# A nanobody interface on GldD

The binding surface on GldD, a gliding motility lipoprotein from Flavobacteriaceae, comprised a face of β-strands, a neighbouring helix and nearby loops. The binder was a 125-residue nanobody. All structures and binding effects were computed, not measured, and may be mistaken.

Target sequence: MKKIRFSIFIIPFIFLYACTDDVLPKPKAFLRLEYPETLYQKVVSDCPYSFQVSQSSIVEFENNCWMKINYPKLKATIHITYRRVNNNLDEVLREVEKLTFEHTVKADGIGIGQPFENNEGKVYGKIINIEGDVASNLQFHATDSVKNVLYGTLYFDIKPNYDSIIPAIDYIEKDIKNLMESVEWK

Starting nanobody: QVQLVESGGGSVQAGGSLRLSCAASGNTSRIKIVGWFRQGPGKEREGVASILTRDGRTYYTDSVKGRFTISQDNAKNTIYLQMNSLKPEDTAMYFCAGSSFPGFFGLREEDYAYWGRGTQVTVSS

Predicted starting complex, target first:
Amino acid sequence: MKKIRFSIFIIPFIFLYACTDDVLPKPKAFLRLEYPETLYQKVVSDCPYSFQVSQSSIVEFENNCWMKINYPKLKATIHITYRRVNNNLDEVLREVEKLTFEHTVKADGIGIGQPFENNEGKVYGKIINIEGDVASNLQFHATDSVKNVLYGTLYFDIKPNYDSIIPAIDYIEKDIKNLMESVEWK
Amino acid sequence: QVQLVESGGGSVQAGGSLRLSCAASGNTSRIKIVGWFRQGPGKEREGVASILTRDGRTYYTDSVKGRFTISQDNAKNTIYLQMNSLKPEDTAMYFCAGSSFPGFFGLREEDYAYWGRGTQVTVSS
């Protein structure tokens, strides 16, 4: 009878080993907790385009349907310009590529570019990631291939350490992809 | 609400030097690029040099490379254009300009929303 009671005490001790605490929390939670899921809203204006932006961003309209999309908590801004094209689309697109090339001075790496195509919405373009200490690490354009060109760049207000801003770049890139997917020409 | 004021213009003989200053006041945090432009007699206004205020990176038109240097003094909110080895072809009204759109870093006049009144530079042979 006394041996059975002692054996029962040992069994609870075995269960404590099965619930061990020897594994430290993985550092992955640090990266995930910094950037919450984005909710979007449509930008409403008299401009010949519309798209969606982060609900946590602040839109500032400028002349000629240019705009800024501010991320105050990230100290970052997407700068967007608009051009109406009159029979010179190839020239305008070559200018966009030239501006991209001029930003690559002292780049550590340049992505090939991620082509974007939405035939239903007539939205065609590219997103380019530029690594290193450059003026802008993300650039994009969107066009209907006939008369409308949007050109955008991501800019940080303070000279960034590139490694420290990679998570912010990746976070905002998702918003840029959603922006391009949501473009409507008017 | 941004004001740009040029100074340092004048007359100089060919081969001489001048330093232009552009003093910024008002809401200067909006200025991401400062550029110098010039307009010679009977000519279109052209870009000369620009500087990205965040990190000091510069751009120059080919005709001034190696002779002109753009620089900044953030403590004074002032941008300088040091002009060396001046030629008669450099004779122009020089304008300081500011942009709030850093993605178009360069010398396109259309990218600059804020303009000074200009300062005259005359280079005699």

Numbering is sequential along each chain. Edits always refer to the nanobody, and GldD residues are marked as the target's. Each candidate was built on the current lead, initially the starting nanobody.

## The three CDRs and the target's strands

The first candidate was R30S/K32F/R57S/R108E. In CDR1, R30 formed salt bridges with target E60 and E62, while K32 had no stable partner. R57 (CDR2) paired with target D133, and R108 (CDR3) lay near target R83. Binding was predicted to worsen. The pose shifted and F32 met target H79 and Y155, but the lost salt bridges may have outweighed this.

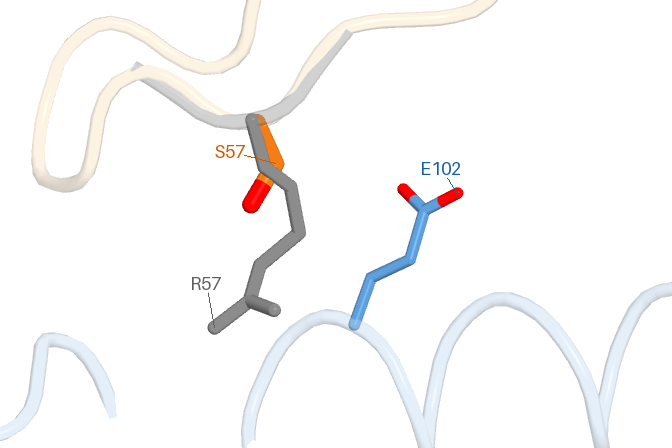
R57S near target E102, with the old binder overlaid on the new pose; close-ups show old side chains gray, new ones orange and target residues blue. Each close-up shows one of several predicted models, with close polar atoms joined by dashes; the discussion ignores those that don't recur across predictions.

In R54K/D55V/S100L/F105V, the original R54 hydrogen-bonded to the backbone of target V134 and F156, D55 touched target K159, S100 bonded to target K68, and F105 grazed the helix. Judged against the current lead, the edits greatly diminished predicted binding. No reliable pose emerged, leaving the cause unresolved.

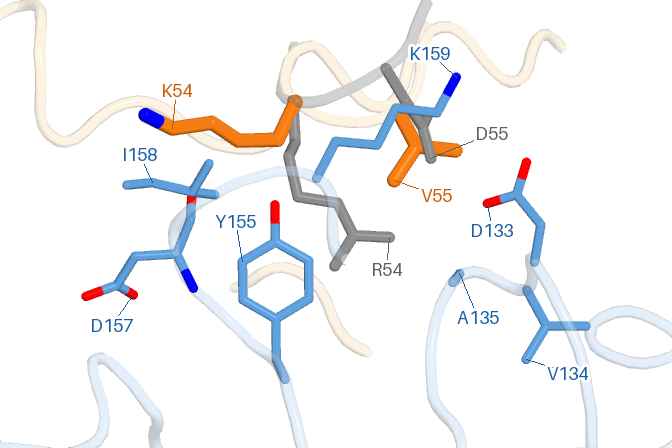
R54K/D55V overlaid on the earlier pose, near target D133, V134, Y155 and K159.

F101P/F105L/R108K/D111Y altered CDR3, where F101 lay across target E62, W66, M67, K68, H79 and T81. F105 skimmed the helix, R108 neighboured target R83, and D111 brushed target W66. In short, the prediction was much worse binding. The placement was uncertain, but proline could hardly have covered the same area as phenylalanine.

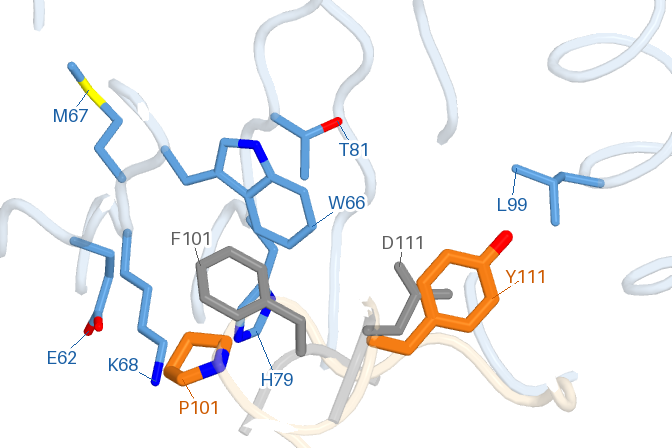
F101P/D111Y overlaid on the earlier pose, near target W66, K68, H79 and T81.

R30D/K32V/G103H/F104Y replaced salt-bridging R30, unengaged K32, G103, whose backbone bonded to target H103, and F104, which rested on target W66, T81, L99 and Y151. All told, the variant was predicted to bind far more weakly. Without a dependable pose, no single edit could be blamed.

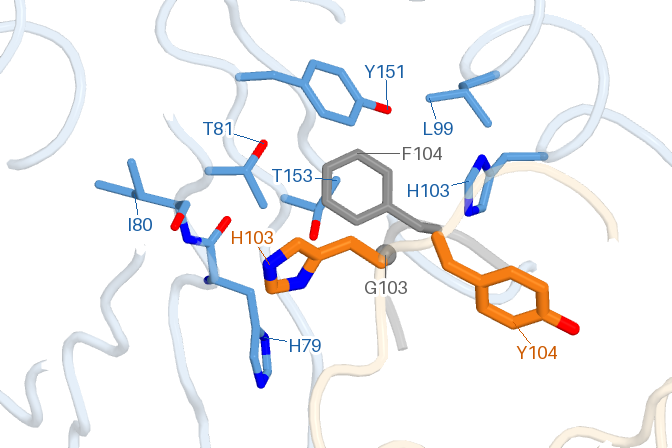
G103H/F104Y overlaid on the earlier pose, near target T81, L99, H103 and Y151.

R54Q/R57L/F101W/P102V changed both CDR2 arginines that bonded to the target backbone, along with F101 on the strands and P102 against target H79 and Y155. The result was a large loss of predicted affinity. The complex was poorly defined, perhaps because both loops lost their footing together.

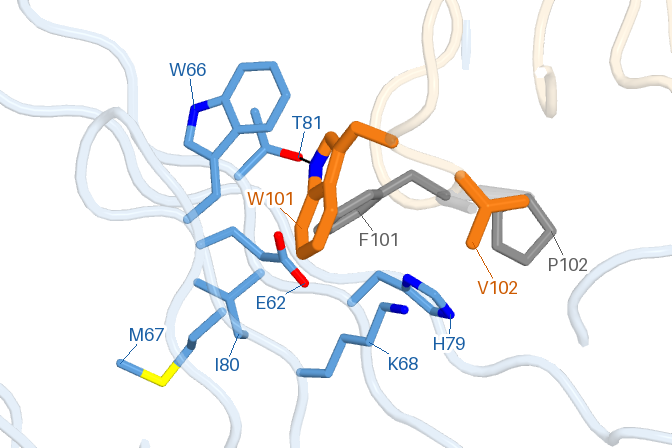
F101W/P102V beside target E62, W66, K68 and H79.

## CDR2 and the target's loops and helix

D55E lengthened an acid that touched target K159 and sat near the like-charged target D133. Compared with the current lead, it was predicted to bind more weakly. E55 hydrogen-bonded to target Y155, but the binder's R57 lost its backbone bond to target D133, suggesting that the extra length disturbed the loop.

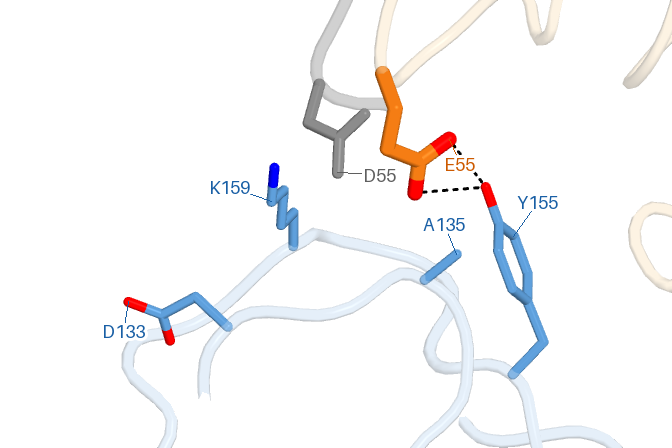
D55E among target D133, A135, Y155 and K159.

K32Y/R57I/G103V/G106R replaced K32 and G106, neither stably engaged, R57, paired with target D133, and G103, bonded to target H103. Binding was predicted to improve greatly, and this became the current lead. In a shifted pose, Y32 lay on target H79 and Y155, V103 on target W66, and I57 on target E102, with which R106 formed a salt bridge. Added nonpolar contact and charge pairing probably helped, although no edit was isolated.

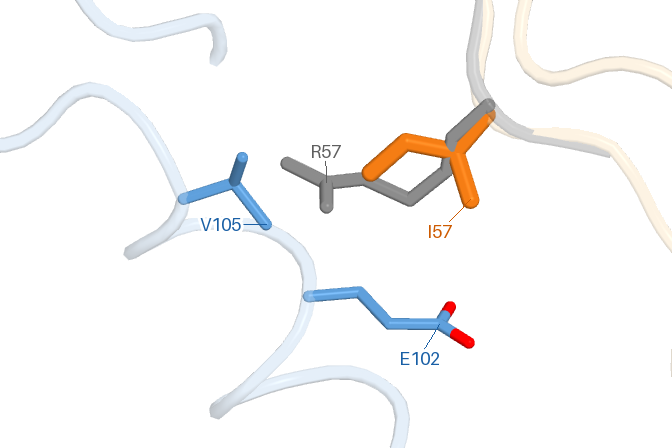
R57I near target E102 and V105, with the old binder overlaid on the new pose.

## The surface around target H79 and Y155

Y32T/R54S/P102L/R106Y removed three side chains resting on target Y155 and the R106 salt bridge to target E102. Against the current lead, the edits sharply reduced predicted binding. No trustworthy pose was found, plausibly because so many contacts changed at once.

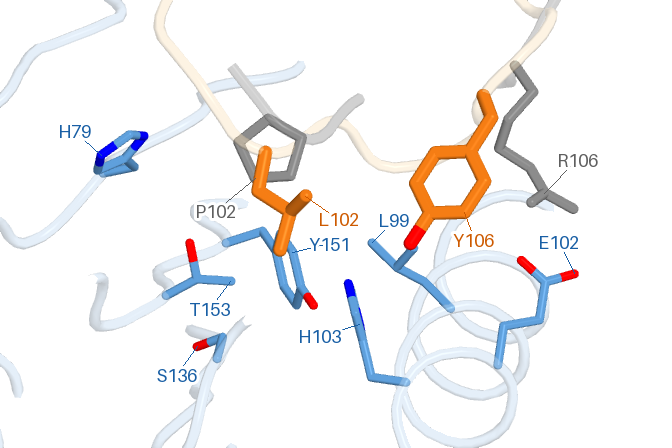
P102L/R106Y near target H79, L99, E102 and T153.

R30Y/Y32I/R54H/P102A changed the same trio on target Y155, plus R30, now hydrogen-bonded to target N70 and T77. In brief, much worse binding was expected. I32 and H54 still reached target Y155, but Y30 lost the hydrogen bonds and A102 made only glancing contact. Alanine may have been too small to replace the proline ring.

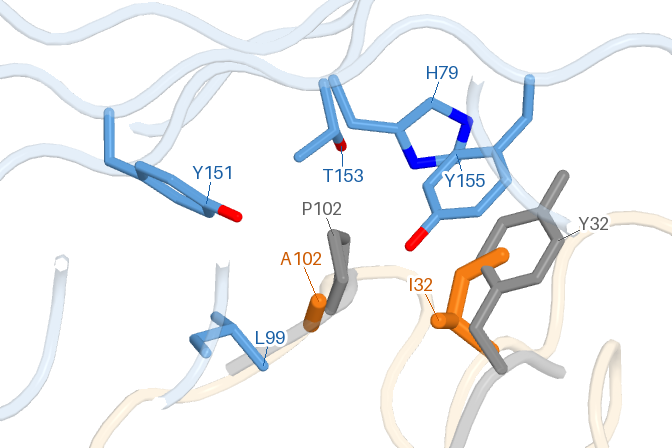
P102A/Y32I near target H79, T153 and Y155.

## CDR3 between the target's strands and helix

In R30D/F104M/F105G/A113S, the outgoing R30 bonded to target N70 and T77 but sat near the positive target K68. F104 contacted target R83, Y151 and the helix, F105 touched target E91, V92 and E95, and A113 had no stable partner. Overall, the variant was predicted to bind more strongly and became the current lead. M104 reached target T81, Y82, R83, V96, V149 and Y151, while the other new residues contributed little contact. Flexible methionine may have fitted the strands better, and D30 may have relieved repulsion, but these effects were not separated.

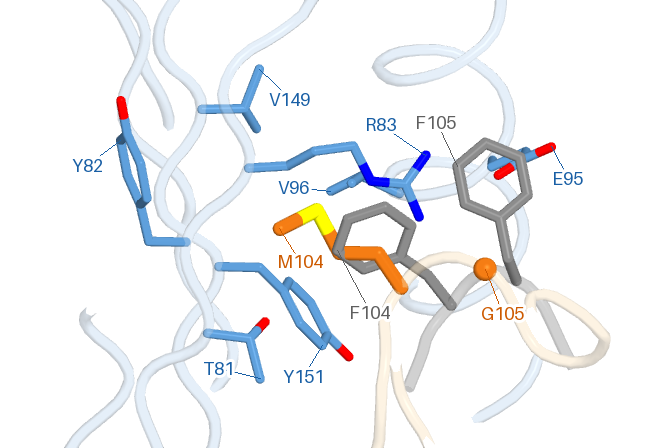
F104M/F105G near target T81, Y82, R83, V96, V149 and Y151.

D30E/S100N/F101W/P102L altered D30 and S100, both brushing target K68, F101 on the strands, and P102 on target H79, T153 and Y155. Predicted affinity fell steeply. Both W101 and L102 lost target H79, and D55 lost its bond to target Y155. The larger side chains may have unseated the loops.

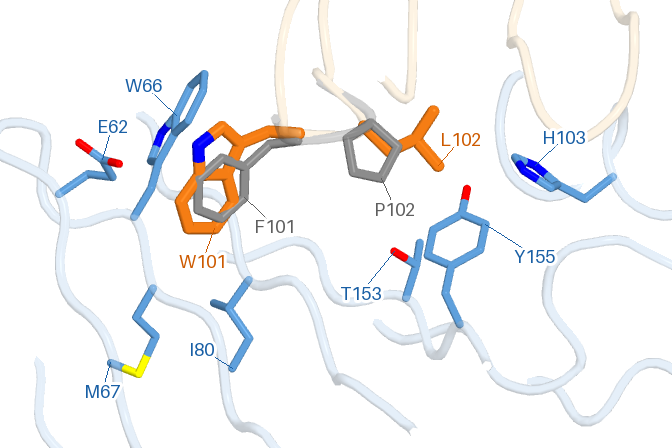
F101W/P102L near target W66, I80, T153 and Y155.

Y32Q/S100D/P102V/R106Y replaced Y32 and P102 on target H79 and Y155, lightly engaged S100, and R106, paired with target E102. Relative to the current lead, modelled binding was weaker. Q32 kept only target H79, while V102 and Y106 touched only target L99. Losing both the target Y155 contacts and the salt bridge was a likely cause.

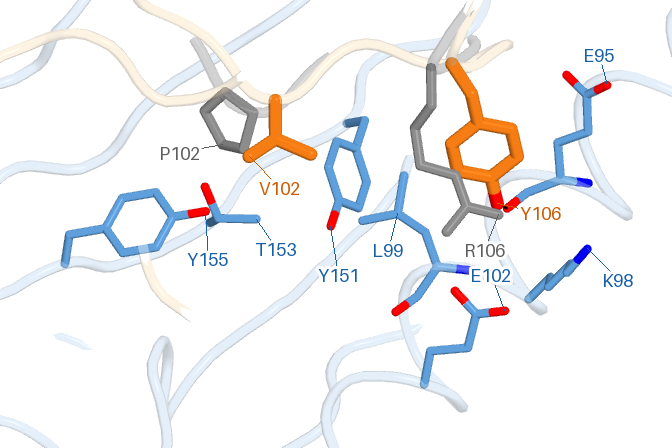
P102V/R106Y near target L99, E102 and Y155.

D111Y replaced an aspartate that touched target W66 and formed a salt bridge with target R83. Binding was predicted to worsen greatly. Y111 kept the tryptophan contact but could not pair with the arginine, suggesting that charge mattered more here than aromatic surface.

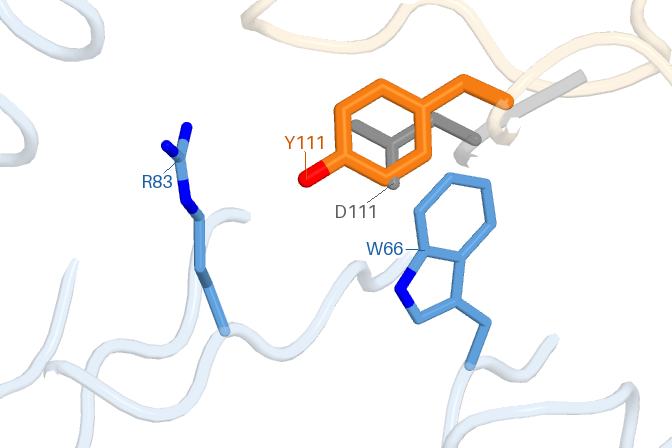
D111Y beside target W66 and R83.

L52I/D55E/S100G/M104L changed L52 and S100, both marginal contacts, D55, hydrogen-bonded to target H103 and Y155, and M104, spread over the strands. Set against the current lead, the edits markedly diminished predicted binding. E55 lost both hydrogen bonds, and L104 no longer touched target Y82 or V149. These losses apparently outweighed a new salt bridge from D30 to target K68.

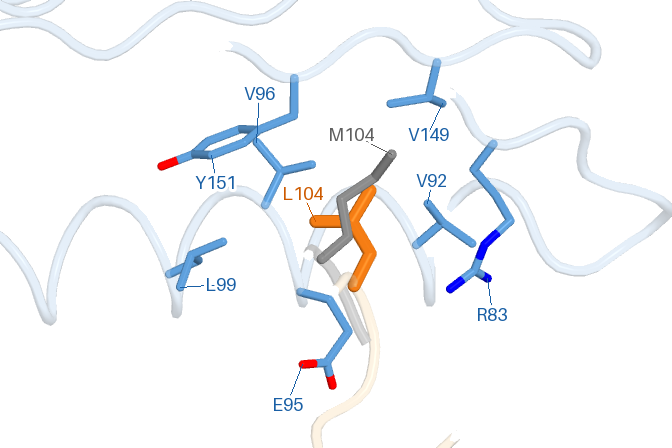
M104L among target R83, V96, V149 and Y151.

## CDR1 and CDR2 beside target Y155

D55N removed the charge from the aspartate bonded to target H103 and Y155. Put simply, worse binding was predicted. N55 gave up both bonds for one to the backbone of target E102. Together with D55E, this suggested that both short length and a carboxylate mattered.

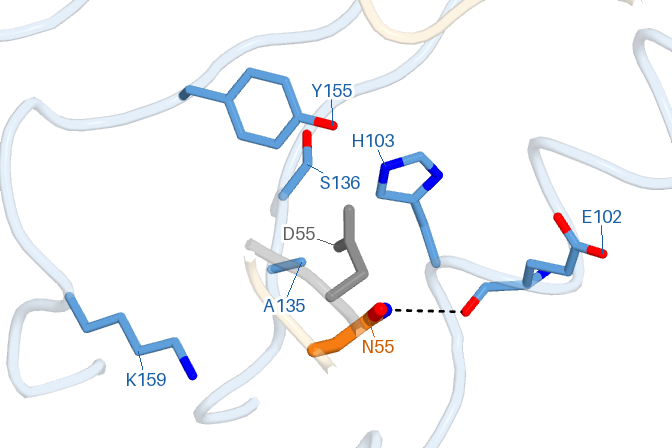
D55N near target E102, H103, A135 and Y155.

Y32R/R54Y/F101V/D111E replaced Y32 and R54 on target Y155, F101 on the strands, and D111 beside target W66 and R83. Taken together, the edits gave far weaker predicted binding. The pose was unreliable, although shrinking F101 plausibly sacrificed much of its contact.

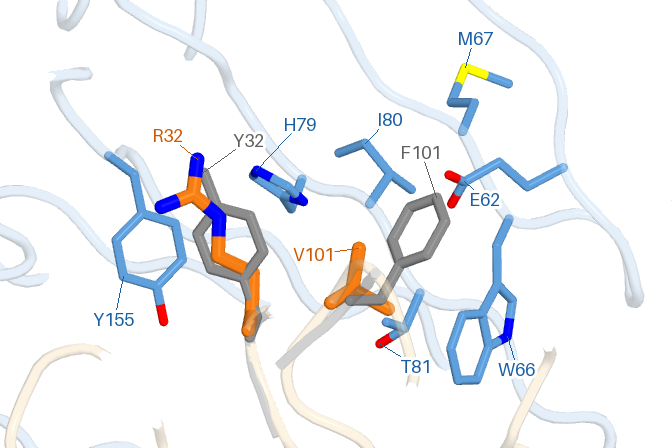
F101V/Y32R near target W66, H79, T81 and Y155.

I33T changed a CDR1 residue with no stable target contact. Predicted affinity rose, and this became the current lead. T33 did not engage the target either, so the contacts did not explain the gain.

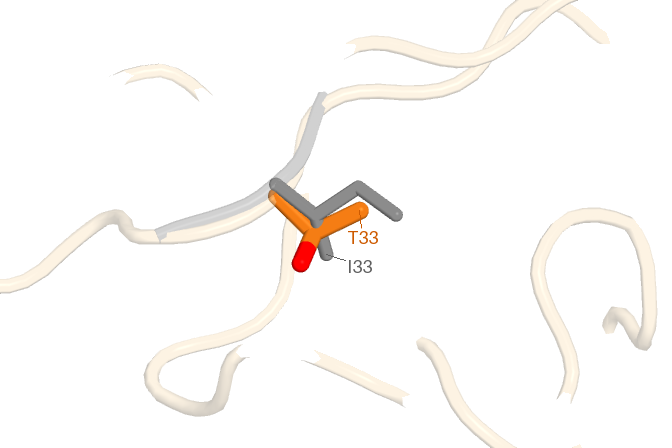
I33T, with no target residue close enough to be drawn.

## What the GldD surface favored

The best design carried R30D/K32Y/I33T/R57I/G103V/F104M/F105G/G106R/A113S. It had a confidently modelled interface and was predicted to bind far better than the starting nanobody.

Final nanobody: QVQLVESGGGSVQAGGSLRLSCAASGNTSDIYTVGWFRQGPGKEREGVASILTRDGITYYTDSVKGRFTISQDNAKNTIYLQMNSLKPEDTAMYFCAGSSFPVMGRLREEDYSYWGRGTQVTVSS

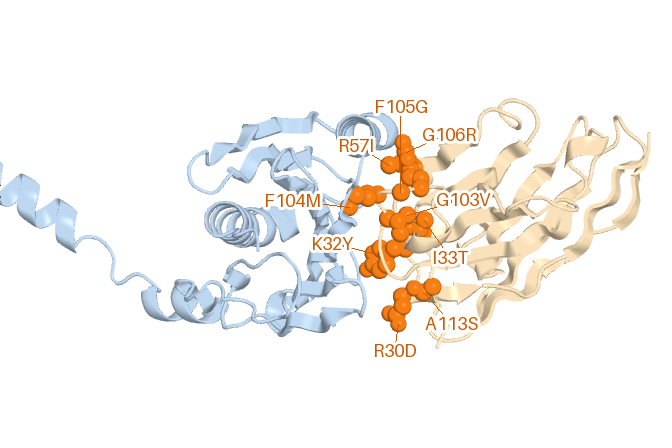
The final complex, with the target pale blue, the binder pale orange and side chains that differ from the start as orange spheres.

The predictions favored a largely nonpolar CDR3 against the strands: phenylalanine at 101 across target W66 and H79, proline at 102 against target T153 and Y155, valine at 103 on target W66, and methionine at 104 reaching target V149 and Y151. Y32 and R54 covered target Y155, while I57 and R106 engaged the helix, the latter pairing with target E102. Support for these choices came only from combined edits.

Single edits gave firmer evidence for aspartate at 55, bonded to target H103 and Y155, and for threonine over isoleucine at 33. Aspartate also outperformed tyrosine at 111, although its salt bridge to target R83 was not seen in the final model. The predictions argued against lengthening or neutralizing D55, placing tyrosine at 111, or replacing F101 or P102, since every candidate that did so had weaker predicted binding.